Researcher: A loop cysteine, flanked by alanine and glutamine, marks the site on our target, a DUF306 domain-containing protein from Flavobacteriales.

The target sequence is: MPDKNPSIQRQWMLVSLDGFSRDQLIAHKAEINLTGKMEKGKIQGSAYMGCNQMSFTSEFKNGGTLKISKGVSTMKACQDMHLETSFQKEFETMTKYTVEGHFLTLSDDQGNTMKFVAADWD

The starting minibinder is: EDYKVIEGENEVIFFVKSGDYYNSIVLEGASKYKKKRKKLFKEKLKEAKKALKKGDKDKFYDTMNEMYDKGFTKYHPNITEEEFEKYVQ

In silico complex, binder last:
């Protein structure tokens, strides 16, 4: 298993999720962070969708297969929790990924997708 | 219905509407605490209920996050309007 994957180990801003406009995603500062250390092919990641900081473990396998394992989350209360709740439900079901330059797309077996752009892209 | 409070012996539950969903905040019951912590818990609980009655959601969430920071929160699930209706039947 490689010790790093620079094309994936970036900060990713969420720019597409079904049921949410791009303006909503921007207003929530929606992101995942995959810059963490890779160990045995697994990346410890974090996500923020406007309220709580959430952790997860991810494995981006050759051939485009993805495994997400839920970590821990803070339990703060915010008035608008809808994006966070929707993201959590869909994120853990994602089984595939593609990376094309500065774009990351996750998808599940039902055709649902999440699309991200690298935060460090000029 | 914009909110509901369920106060039980071992927990207090707030349901607060947010769009098509309810935020559900579950606190311990007052009986878990003694002395100064029980007094503080009851004081903040009263503050939270007052805020909801006035429709002051900003104050309510500030109070809930203060209670979370002080260790009073049990868990914080989010539920749909459909799921909430099962609680109020």

Modeller: All structures and binding effects here are computed predictions, and none comes from an experiment. Each variant is compared with the template, meaning the best design so far.

Researcher: What comes of changing the binder's M to I at position 64 and H to Q at position 76?

Modeller: The variant is superior by the score and becomes the template. The starting binder has no reliable placement on the target. Now I64, in helix 2, rests against target A77, while Q76, in strand 4, grazes target K76, A77 and M81. Either substitution could be responsible.

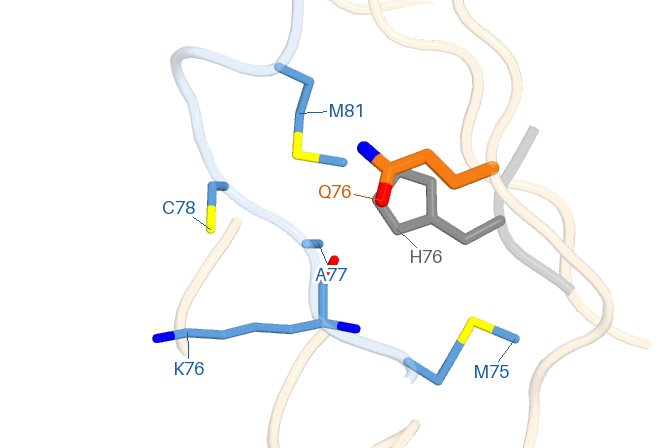
H to Q at position 76, with the old side chain gray, the new one orange, and target M75, K76, A77, C78 and M81 blue. Each close-up shows one of several predicted models, with close polar atoms joined by dashes; the text goes by what most predictions agree on, which may be fewer bonds.

Researcher: And S to K at position 18?

Modeller: The calculation strongly disfavors it. Binder S18, in strand 2, hydrogen-bonds to the backbone of target Q79, and with lysine no convincing complex forms. The long, charged chain probably cannot fit where a small hydroxyl does.

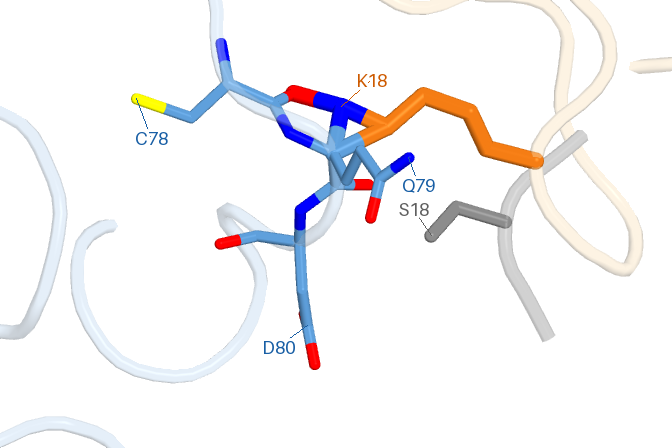
S to K at position 18, beside target C78, Q79 and D80.

Researcher: What about N to L at position 65?

Modeller: It is predicted to diminish binding sharply. Binder N65, in helix 2, lies against target A77 and hydrogen-bonds to its backbone. Leucine is similar in size but cannot make that bond, which may be why the placement becomes uncertain.

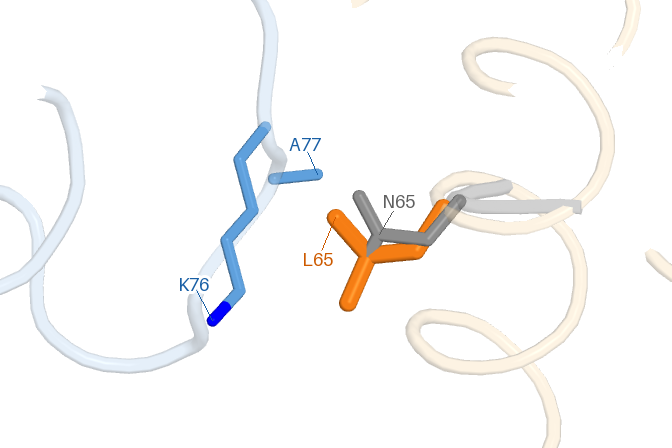
N to L at position 65, overlaid on the earlier pose, with target K76 and A77.

Researcher: How does N to V at position 78 fare?

Modeller: This variant is more likely to bind, by the model, and is carried forward. In strand 4, binder N78 only brushes target T85, whereas valine nestles against both M81 and T85. Its branched hydrocarbon plausibly suits the methionine and the threonine methyl group. Binder Q76 also gains a hydrogen bond to the backbone of target K76.

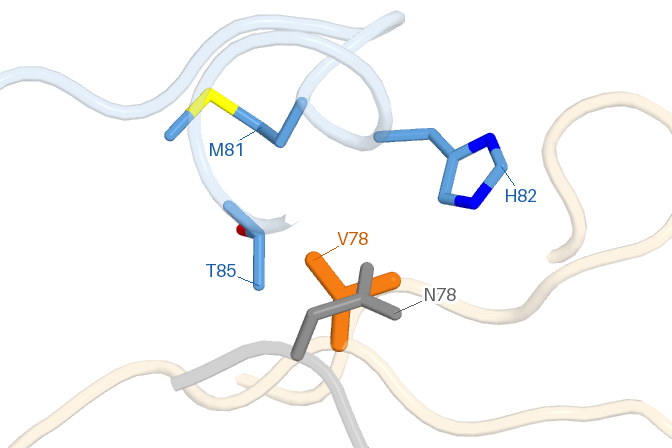
N to V at position 78, with target M81, H82 and T85.

Researcher: Take N to D at position 10, D to E at position 20 and T to G at position 73 together.

Modeller: The calculation favors the set, and all three loop substitutions join the template. Positions 10 and 20 make no lasting target contact before or after. Binder T73 sits against target M75, which glycine hardly reaches, and binder Q76 loses its packing there too. These contacts do not explain the gain.

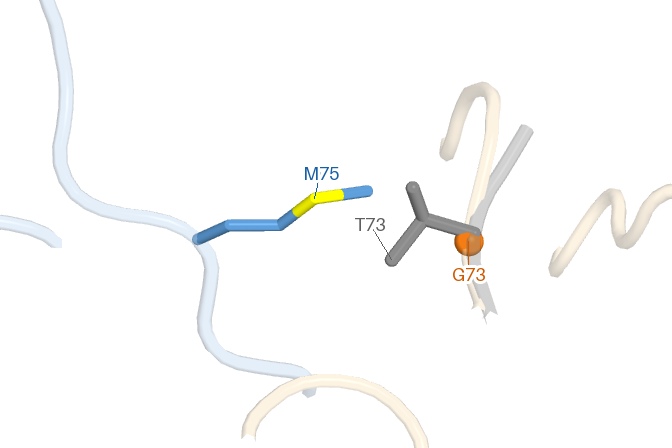
T to G at position 73, beside target M75.

Researcher: What of K to I at position 74, Q to P at position 76 and V to Q at position 78?

Modeller: That combination is inferior by the score. All three strand 4 positions disengage, losing a light touch on target M75, the backbone bond to target K76, and the packing against target M81 and T85. Proline may also distort the strand, though the effects cannot be separated.

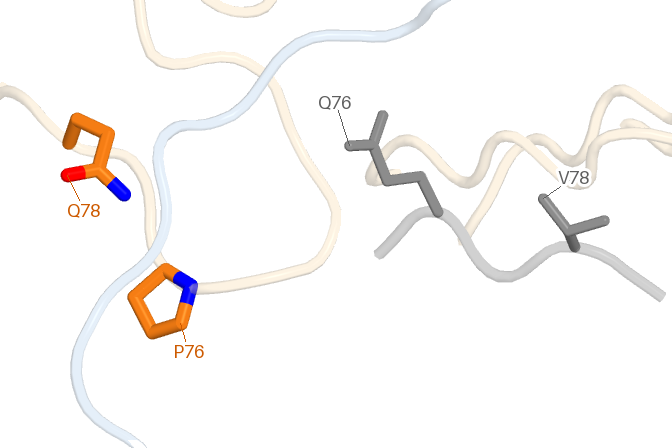
Q to P at position 76 and V to Q at position 78, with the old binder overlaid on the new pose.

Researcher: And Y to N at position 21 with V to Q at position 78?

Modeller: By the model, it is less likely to bind. Binder Y21, in strand 3, both hydrogen-bonds to target H82 and leans against it, while asparagine keeps only the bond. Binder Q78 touches and hydrogen-bonds to target T85 but lacks valine's contact with M81. The added bond apparently cannot repay the lost packing.

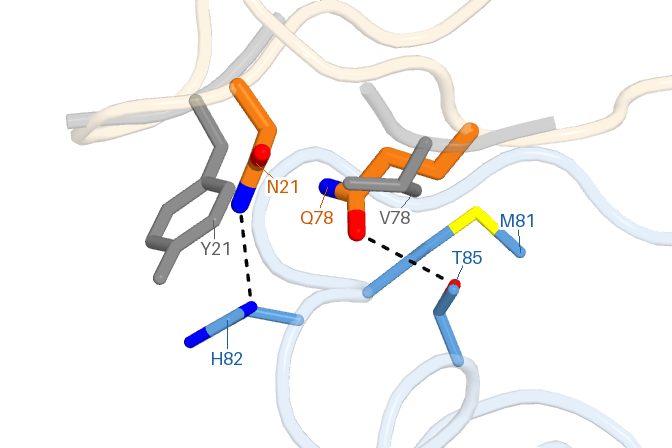
Y to N at position 21 and V to Q at position 78, with target M81, H82 and T85.

Researcher: What does G to F at position 73 do?

Modeller: It is disfavored by the calculation. Phenylalanine presses against target M75, which glycine only skims, so more contact need not help. The binder loop may prefer glycine's backbone freedom.

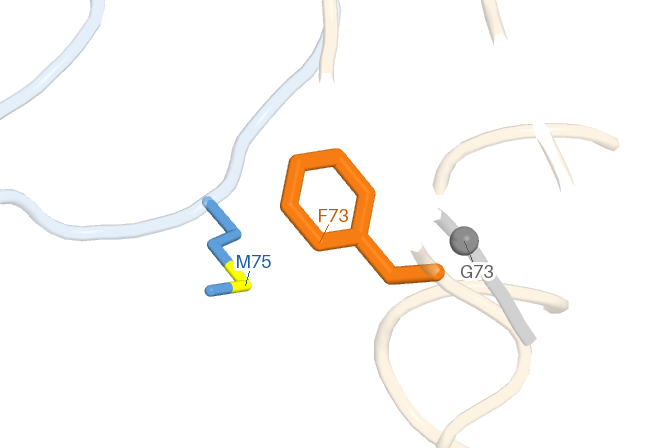
G to F at position 73, beside target M75.

Researcher: How about S to R at position 18 with K to I at position 74?

Modeller: Predicted binding falls steeply. The binder has no dependable placement, where before S18 bonded to the backbone of target Q79 and K74 grazed target M75. Given the lysine result, I suspect the long arginine, but this pair does not isolate it.

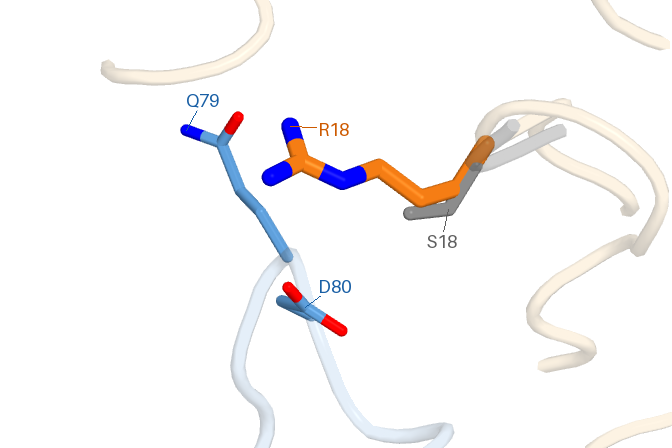
S to R at position 18, with target Q79 and D80.

Researcher: And K to Q at position 74 with V to Q at position 78?

Modeller: The variant is far inferior by the score. No trustworthy arrangement of the complex remains. Losing valine's fit against target M81 and T85 may contribute, and binder K74 may matter more than its faint contact with target M75 suggests.

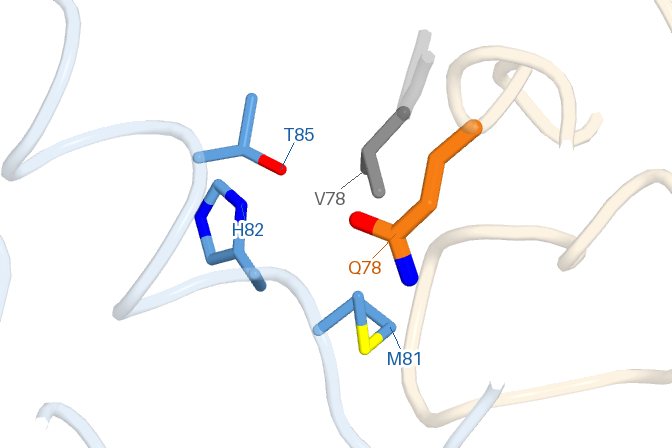
V to Q at position 78, with target M81, H82 and T85.

Researcher: What happens with P to S at position 77?

Modeller: It is predicted to boost binding greatly, and this becomes the template. Neither residue holds a contact with the target, and binder D58 loses a hydrogen bond to target Q79, so the contacts offer no explanation. Perhaps removing proline's constraint lets strand 4 settle better between binder Q76 and V78.

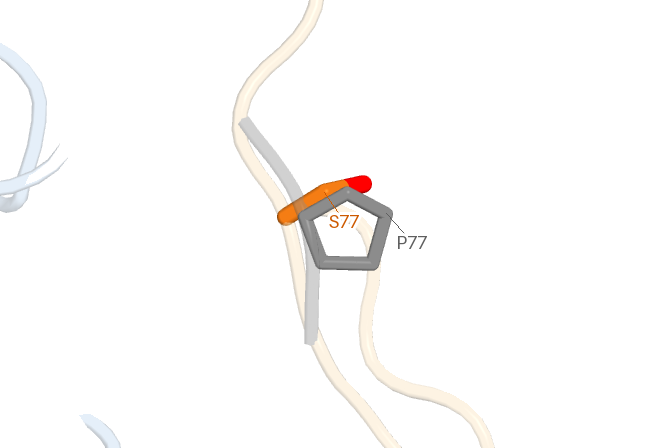
P to S at position 77 of the binder.

Researcher: And S to N at position 18?

Modeller: It is about level by the score, so serine stays. Asparagine keeps the bond to the backbone of target Q79 and adds packing there. Binder D58 regains its bond to target Q79, while binder Y21 loses its bond to target H82. A compact, neutral hydrogen-bonding group seems acceptable here.

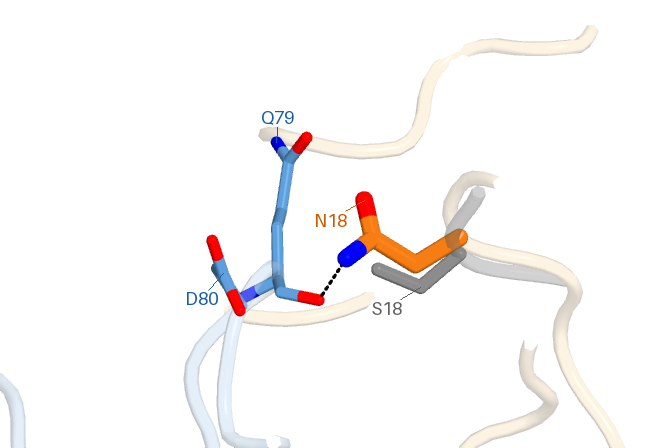
S to N at position 18, with target Q79 and D80.

Researcher: What about Y to W at position 61?

Modeller: The model makes it much less likely to bind. Both rings, in helix 2, cover target A77, C78 and Q79, but neighboring contacts shift. Binder N23 loses its bond to the backbone of target C78 and its packing against M81. Binder Q76 switches its backbone partner from target K76 to C78 and meets target A77. The larger ring probably disturbs this network.

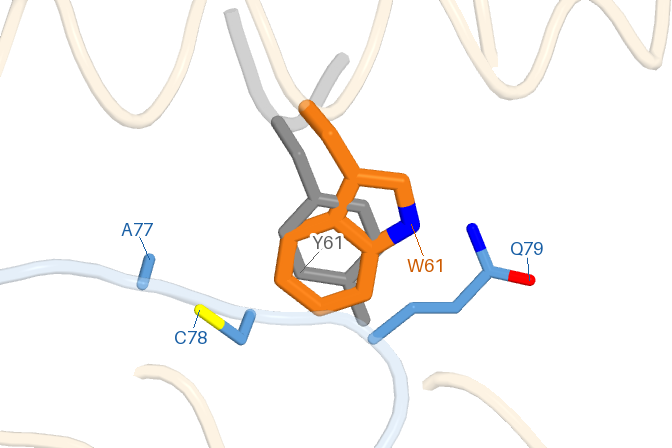
Y to W at position 61, with target A77, C78 and Q79.

Researcher: Consider E to V at position 11, N to S at position 65 and V to L at position 88.

Modeller: Together they are predicted to diminish binding. Binder S65 keeps the backbone bond to target A77 but loses the packing, although binder I64 picks up contact there. Positions 11, in strand 2, and 88, in helix 3, stay off the interface. Serine may be too small, but the other substitutions could affect the fold.

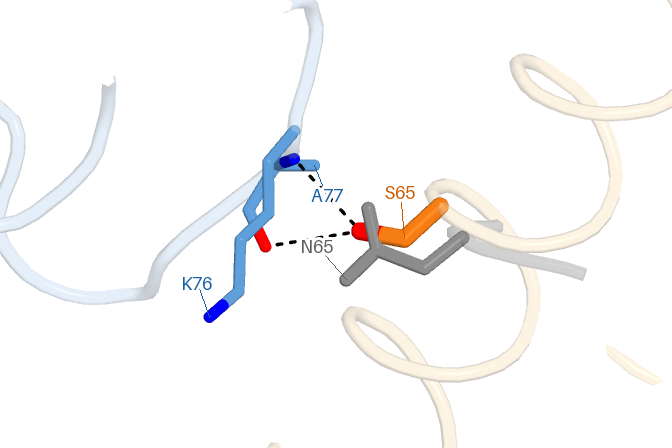
N to S at position 65, with target K76 and A77.

Researcher: How do L to E at position 40 and E to K at position 43 fare?

Modeller: The calculation is essentially indifferent, and the template stands. Both positions lie in helix 1 and engage the target neither before nor after.

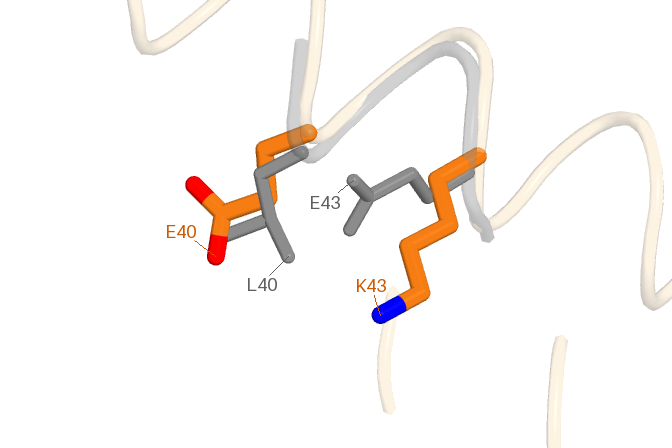
L to E at position 40 and E to K at position 43 of the binder.

Researcher: And L to E at position 40, E to K at position 47 and Y to S at position 75?

Modeller: Predicted binding is about unchanged, so none is kept. The helix 1 positions have no stable target contact, and position 75, in strand 4, only skims target M75 with either side chain. Binder D58 gains a bond to target Q79 without evident benefit.

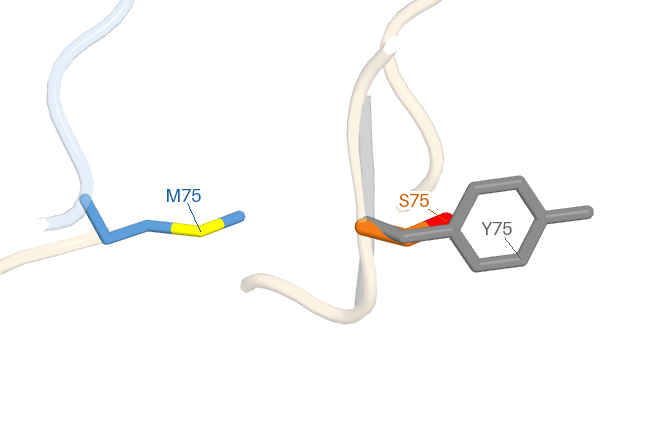
Y to S at position 75, beside target M75.

Researcher: Which design is best overall?

Modeller: The one carrying D10, E20, I64, G73, Q76, S77 and V78. It is far superior to the start by the score, and its interface is predicted with confidence.

Its sequence is: EDYKVIEGEDEVIFFVKSGEYYNSIVLEGASKYKKKRKKLFKEKLKEAKKALKKGDKDKFYDTINEMYDKGFGKYQSVITEEEFEKYVQ

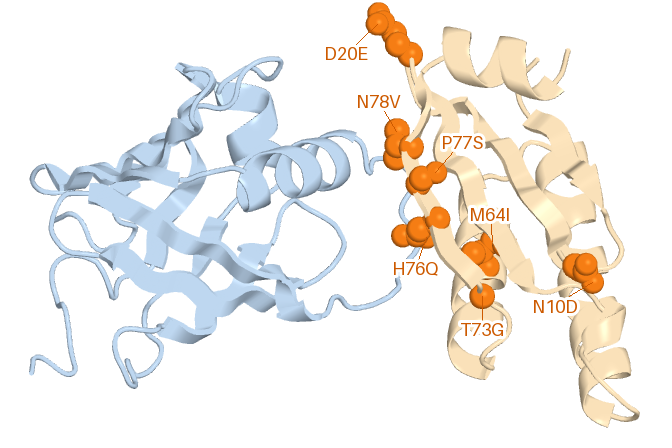
The final complex, with the target pale blue, the binder pale orange, and side chains that differ from the start as orange spheres.

Researcher: So what does this target want from a binder?

Modeller: The predictions favor neutral polar side chains that hydrogen-bond to its loop backbone: binder S18 to target Q79, binder N23 to target C78 and Q79, binder N65 to target A77, and binder Q76 to target K76. Position 18 accepts serine or asparagine.

Around those bonds, they favor well-fitted packing. Binder Y61 covers target A77 through Q79, binder Y68 covers target M75 through A77, and binder K57 lies against target Q79. Binder Y21 offers target H82 both a ring and a hydrogen bond, while the small, nonpolar binder V78 meets target M81 and T85.

Within the binder, they favor serine over proline at 77 and glycine over phenylalanine at 73. They disfavor long, positive side chains at 18, leucine at 65 and tryptophan at 61. Every variant with glutamine at 78 is also disfavored, though each carries other substitutions.